The surface that the binder covered was built mainly from two helical stretches and a short loop, where acidic side chains lay among a tryptophan and several aliphatic residues. It belonged to an antitoxin Xre/MbcA/ParS-like toxin-binding domain-containing protein from Marinobacter, and the binder was a nanobody of 122 residues.

The target sequence was: MTETRATEELREWAIQEAIALFEGDEMAAMKWMRTAQRGLGNRPPQGLMSTPKGIEKVRTLIGRLEHGVIT

The starting nanobody was: EVQLVESGGGLVQPGRSLTLSCAASGFTFRSAIMGWYRQAPGKQRELVALIIIKWTKYADSVKGRFTISRDNAKNSIYLQMNSLRPEDTALYYCAKLPNGKKDPNAEDNFYWGQGTQVTVSS

This is the structural model for those sequences.
Amino acid sequence: MTETRATEELREWAIQEAIALFEGDEMAAMKWMRTAQRGLGNRPPQGLMSTPKGIEKVRTLIGRLEHGVIT
Amino acid sequence: EVQLVESGGGLVQPGRSLTLSCAASGFTFRSAIMGWYRQAPGKQRELVALIIIKWTKYADSVKGRFTISRDNAKNSIYLQMNSLRPEDTALYYCAKLPNGKKDPNAEDNFYWGQGTQVTVSS
């Protein structure tokens, strides 16, 4: 898999969005990234972060959860 | 209600500096995704700078000249603009962005201030 500069920037942005979802709690966000999510077909977000399409799926889930608390 | 109030715009000569401020209210500020956009007459509104938690991103045209910052105690973001050029002339908007990707047509999920005019005389 060839990673471009744009993909790296998108991945980093998505990681920051996950941290923001947990109000800046990096440890909670990383736990969420490793945990199977119903909104991703019981796959952990980190398993989708290697491709632009996977990253966008994770970003879409983050947007849908923006109003909820995930611990 | 989300409210964003920009200030600090003005008329300046090329090469000078300005600092824009945006006071925010109506949402949890410290984890919000915030940014500065600008729109010159006859052009589309364009990204200038974003800040999310500790990370920043800049348009290529302003890198090295502009710095976005955040003060959570004052619920404010700032844009330090150095080495101003005539092409920086625009209406500058403070924005609160949605967290994550929601809908392909979700542009209306942004919250905008009314803007502050920056004019750099040629």

Numbering ran sequentially along each chain, without an antibody scheme. Every structure and every verdict on binding here came from computation rather than from experiment.

At the outset, the nanobody's CDR1 and CDR2 loops lay across the target from E12 to E23, while CDR3 reached target E17, E56, R59 and E66. Each trial made one or two replacements in the best nanobody so far, which I will call the reference.

## Trial 1: I53Y

We begin in CDR2, where I53 rested against target I19 and A20. Replacing it with tyrosine weakened the predicted affinity. The variant could not be placed on the target with confidence, so the idea that the ring was too bulky remained a guess.

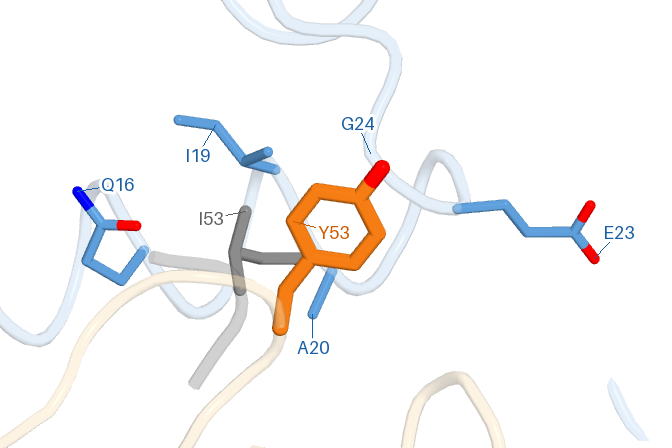
I53Y is shown near target I19, A20 and E23, with the old side chain gray, the new one orange and the target's residues blue. Dashes in these pictures mark polar contacts in a single prediction; the description keeps to bonds found in a majority of the models.

## Trial 2: N99L

In CDR3, N99 touched target E17 and E66 and hydrogen-bonded to the backbone of E17. N99L was a large gain for predicted binding, and it became the reference. The leucine settled against target A20, L21, I62 and E66, with a backbone hydrogen bond to E66. It probably suited a hydrophobic patch between the helices that a polar amide had served poorly. Elsewhere, binder K57 picked up target W13, and binder K63 no longer sat near the like charge of target R5.

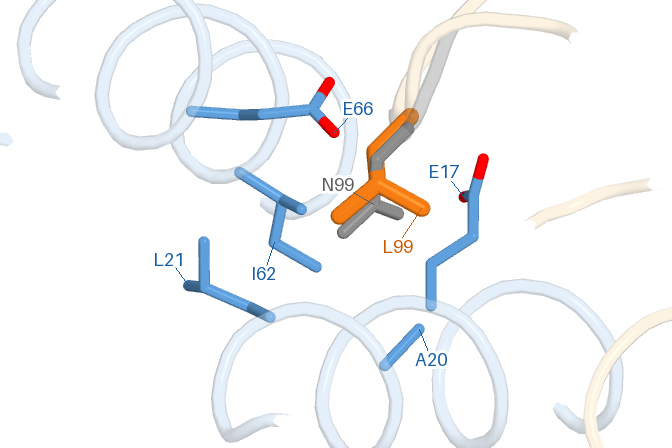
N99L is shown with target E17, A20, L21, I62 and E66.

## Trial 3: K101A

Binder K101 now held target R59 through a backbone hydrogen bond. Against the reference, K101A was predicted to make a better binder, and it was carried forward. Alanine kept that bond, while the neighboring binder K102 gained a salt bridge with target E56. The long side chain at 101 was apparently dispensable, and removing it may have let the next lysine reach the acid.

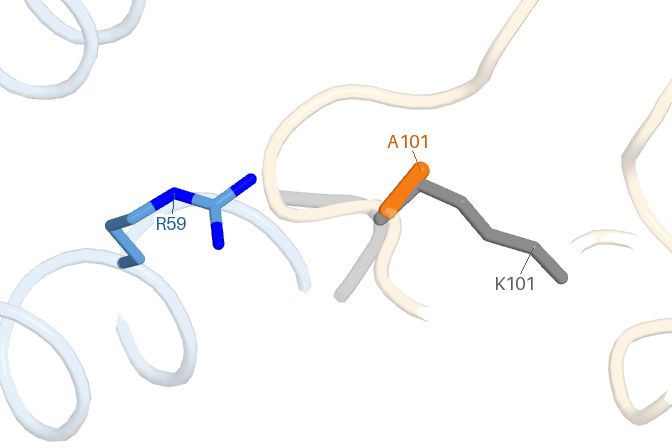
K101A is shown beside target R59.

## Trial 4: L99P

Binder L99 lay against target A20, L21, I62 and E66, its backbone bonded to E66. Swapped into the reference, proline severely impaired modelled binding. It touched target E17, A20, L21 and E66, but both the I62 contact and the hydrogen bond were gone. Proline has no backbone NH and less reach than leucine, which could account for the two losses.

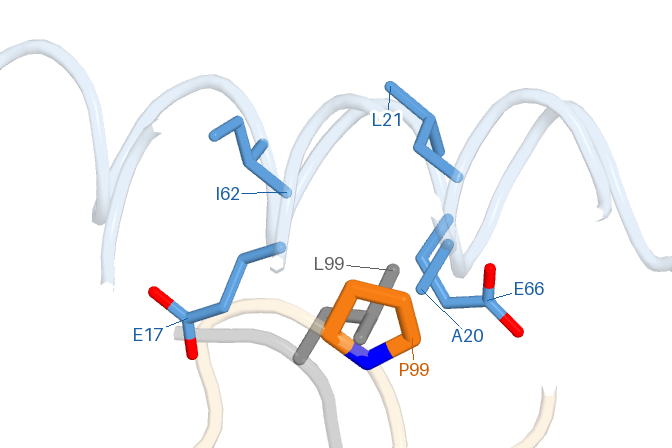
L99P is shown among target A20, L21, I62 and E66.

## Trial 5: G100D+A101V

Binder G100 and A101 made backbone hydrogen bonds to target E17 and R59, respectively. Replacing them with aspartate and valine sharply weakened the predicted affinity, and no reliable arrangement of the complex emerged. Crowding was a plausible cause, as was an acid placed near target E17, but the two replacements could not be judged separately.

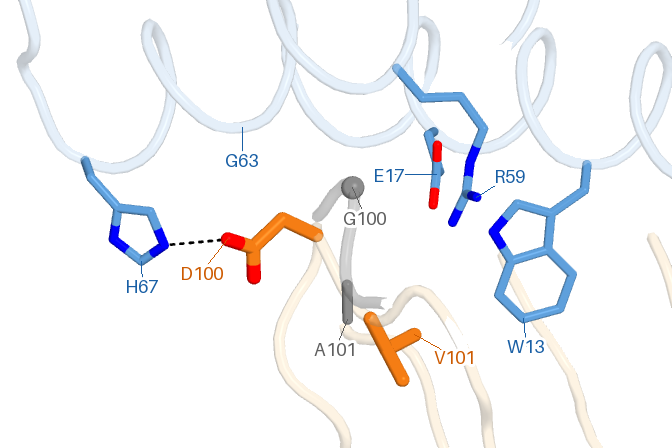
G100D+A101V is shown with target W13, E17, R59 and G63.

## Trial 6: I53V

Binder I53, still on target I19 and A20, was shortened by one carbon to valine. This was a large loss for computed binding. Valine touched the same two residues, so the contacts did not explain the size of the drop.

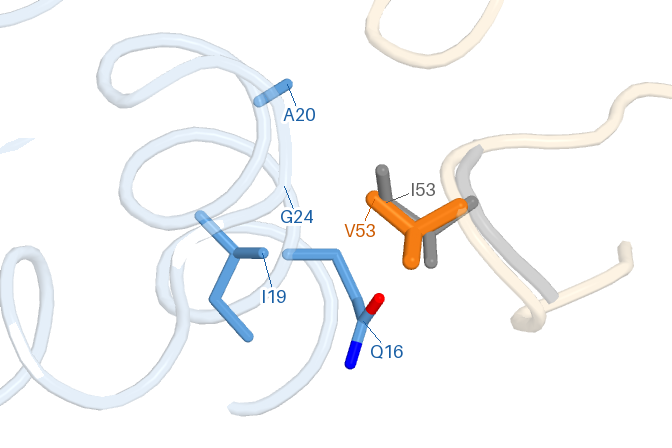
I53V is shown beside target Q16, I19 and A20.

## Trial 7: P98N+N109Q

Binder P98 only grazed target E66 and H67, while binder N109 hydrogen-bonded to H67. Against the reference, P98N+N109Q was predicted to leave a poorer binder. The new asparagine brushed target E66, and the glutamine found no lasting partner. The lost hydrogen bond may have mattered, or the loss of proline's stiffness, or both.

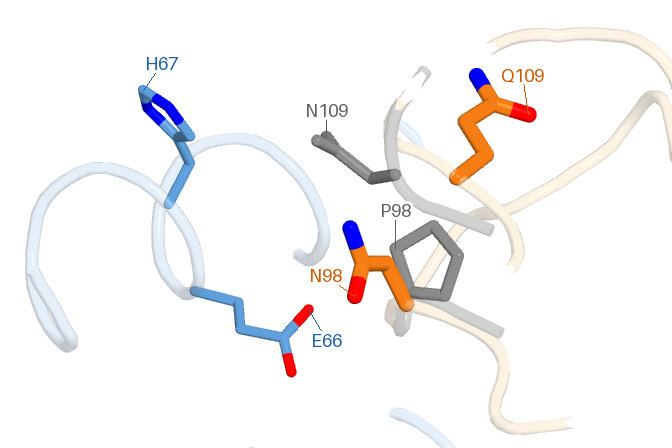
P98N+N109Q is shown with target E66 and H67.

## Trial 8: A101W

Binder A101 contributed its backbone hydrogen bond to target R59. Put in its place, tryptophan impaired predicted binding. The bond disappeared, and the large ring made only glancing contact with target W13, E17 and R59. Since alanine had also outdone lysine, this position seemed to prefer a small side chain.

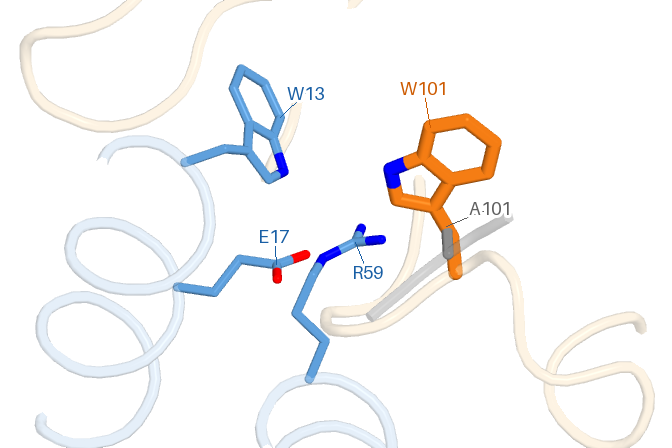
A101W is shown near target W13, E17 and R59.

## Trial 9: I52T+K102Y

Binder I52 sat against target W13, Q16, E17 and A20, and binder K102 made a salt bridge with target E56 and a hydrogen bond to T60. Together, I52T+K102Y greatly weakened the expected affinity.

Threonine retained target W13 and Q16, hydrogen-bonding to the latter, while tyrosine merely skimmed target R59. Binder I53, W55 and A101 each lost an interaction too. The pair probably loosened the hold on both helices, though neither replacement's share was isolated.

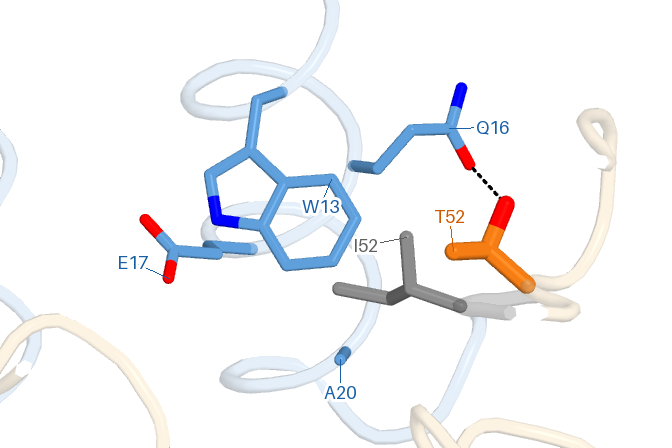
I52T is shown with target W13, Q16, E17 and A20.

## Trial 10: G100Y

Binder G100, whose backbone bonded to target E17, was next replaced on its own. G100Y was a heavy loss for predicted binding, and the variant had no dependable placement on the target. Glycine fits tight spaces and adopts backbone angles that other residues resist, and the loop may have needed either property.

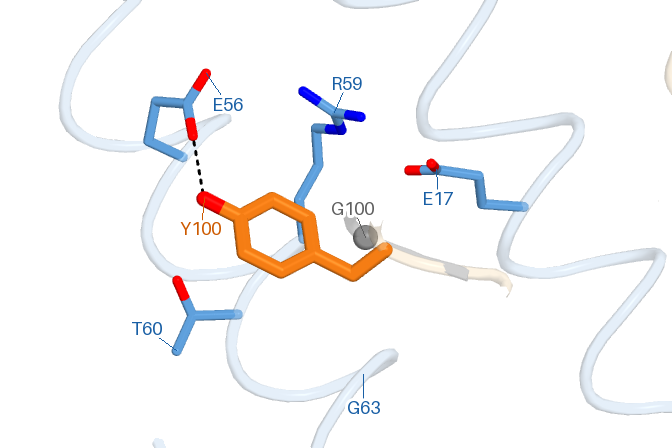
G100Y is shown among target E17, E56, R59 and T60.

## Trial 11: I53L+W55F

Back in CDR2, I53 touched target I19 and A20, and W55 lay along target E12, W13 and Q16. Compared with the reference, I53L+W55F was predicted to give a better binder, and both replacements were kept.

Leucine contacted only target I19, phenylalanine preserved all of tryptophan's partners, and binder I33 gained target E17. Perhaps the reshaped pair let the nanobody sit more comfortably on the helix. The contacts offered little more explanation than that, and neither replacement could take the credit alone.

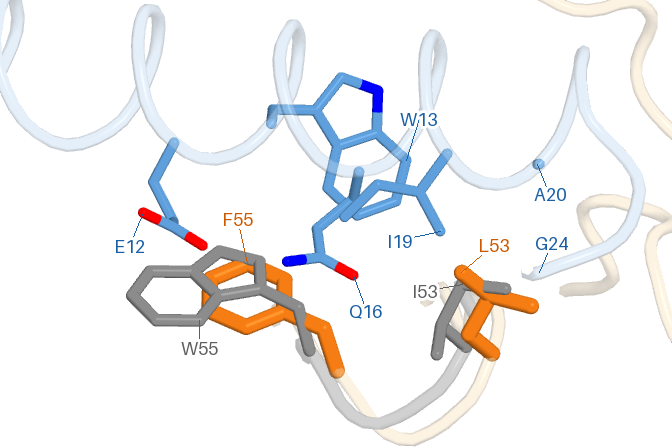
I53L+W55F is shown with target E12, W13, Q16, I19 and A20.

## Trial 12: G100N

In the new reference, binder G100 still made its backbone bond to target E17. Swapping in asparagine badly impaired modelled binding. The bond survived and the side chain reached target R59, but binder I33 lost target W13 and E17, and binder F55 lost W13. Making room for even a modest side chain seemed to disturb packing in the other loops.

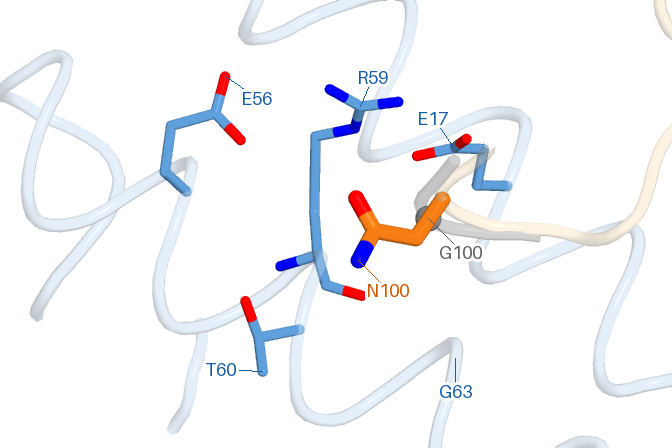
G100N is shown near target E17, R59 and G63.

## Trial 13: L50Y

Binder L50 in CDR2 leaned on target W13. A tyrosine there lowered the predicted affinity. It too touched W13, but binder K57 no longer did, which suggested that the larger ring took up space at another residue's expense.

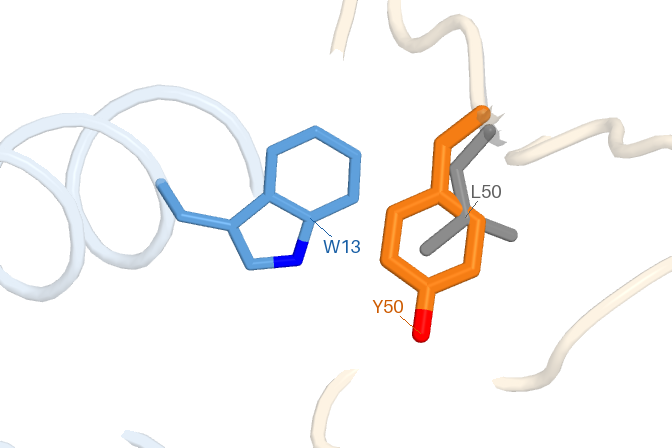
L50Y is shown beside target W13.

## Trial 14: G100Y

Tyrosine again replaced binder G100, the backbone partner of target E17, this time with binder L53 and F55 present. It was a large loss for computed binding. The tyrosine lay against target E56, R59 and T60 and hydrogen-bonded to E56. However, the backbone bonds from binder 100 to target E17 and from binder A101 to target R59 were both gone. The new contacts apparently could not repay the disruption of the loop.

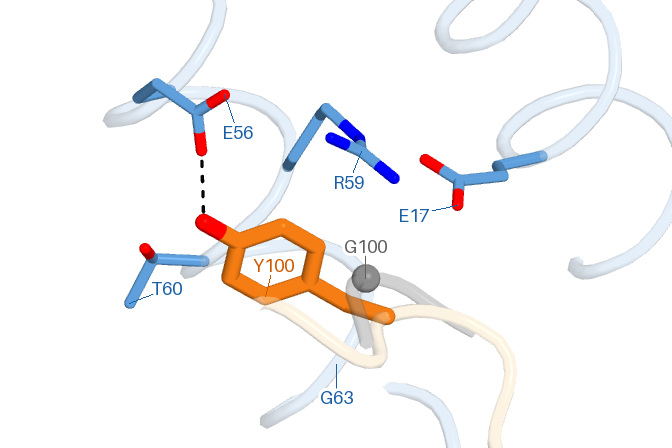
G100Y is shown with target E17, E56, R59, T60 and G63.

## Trial 15: P98M

Binder P98 made only faint contact with target E66 and H67. Against the reference, P98M was predicted to yield a poorer binder. Methionine actually packed more fully on both residues, so contacts alone did not explain the result. As with the earlier pair containing P98N, losing proline's restraint on the loop may have been the cost.

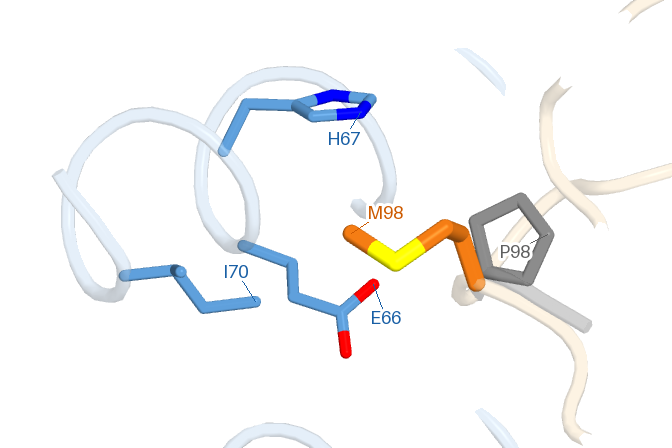
P98M is shown near target E66, H67 and I70.

## Trial 16: P98H+L99W

Binder P98 brushed target E66 and H67, while binder L99 nestled among target E17, A20, L21, I62 and E66 and kept its backbone bond to E66. Introduced together, histidine and tryptophan strongly impaired predicted binding. No trustworthy model of the complex resulted. Tryptophan may have overfilled the leucine's site, although the proline was lost in the same step.

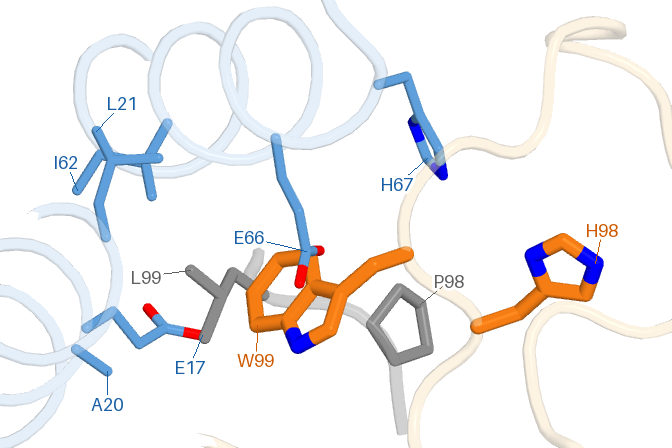
P98H+L99W is laid onto the earlier design's pose, with target A20, L21, I62, E66 and H67.

## Trial 17: S31I

In CDR1, S31 touched target E23. Replacing it with isoleucine left the predicted affinity about where it was, and the reference stood. Isoleucine kept E23 and added target A20, but binder I52 lost A20, so one contact may simply have been traded for another.

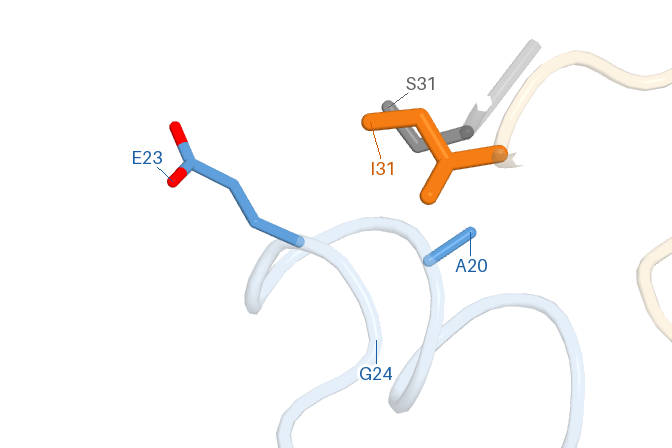
S31I is shown with target A20, E23 and G24.

## The design and its target

The best design overall was the one from trial 11. It carried I53L+W55F+N99L+K101A, had a confidently modelled interface, and was predicted to bind far better than the start.

Its sequence was: EVQLVESGGGLVQPGRSLTLSCAASGFTFRSAIMGWYRQAPGKQRELVALIILKFTKYADSVKGRFTISRDNAKNSIYLQMNSLRPEDTALYYCAKLPLGAKDPNAEDNFYWGQGTQVTVSS

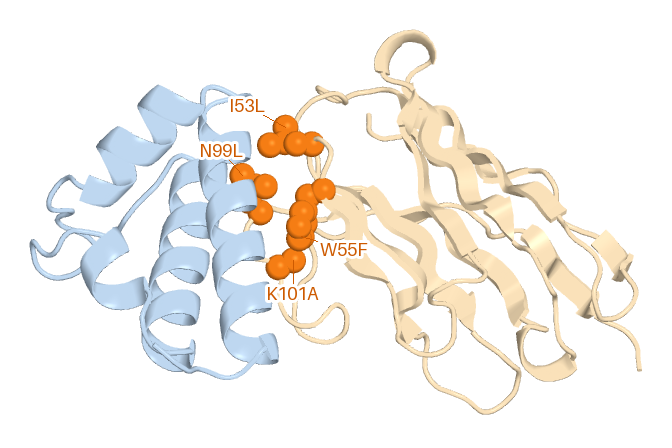
The whole final complex is shown with the target pale blue, the binder pale orange and the side chains that differ from the start as orange spheres.

So what did this target want from a binder? In CDR3, the predictions favored leucine at 99, bridging target A20 and L21 on one helix and I62 and E66 on the other. They favored glycine at 100 and a small residue, alanine, at 101, with backbones bonded to target E17 and R59. Lysine at 102, paired with target E56, and proline at 98 completed the preferred loop, although the lysine was only tested alongside another replacement.

Along the helix running through target W13 and A20, the predictions favored a closely fitted hydrophobic face, made of binder I33, L50 and I52 with the pair L53 and F55. Binder position 31 accepted either serine or isoleucine.

They disfavored every side chain tried at binder position 100, proline or asparagine at 99, long or bulky residues at 101, tyrosine at 50, and both tyrosine and valine at 53. Across this surface, they favored well-sized nonpolar side chains and intact backbone hydrogen bonds over extra contacts gained through bulk.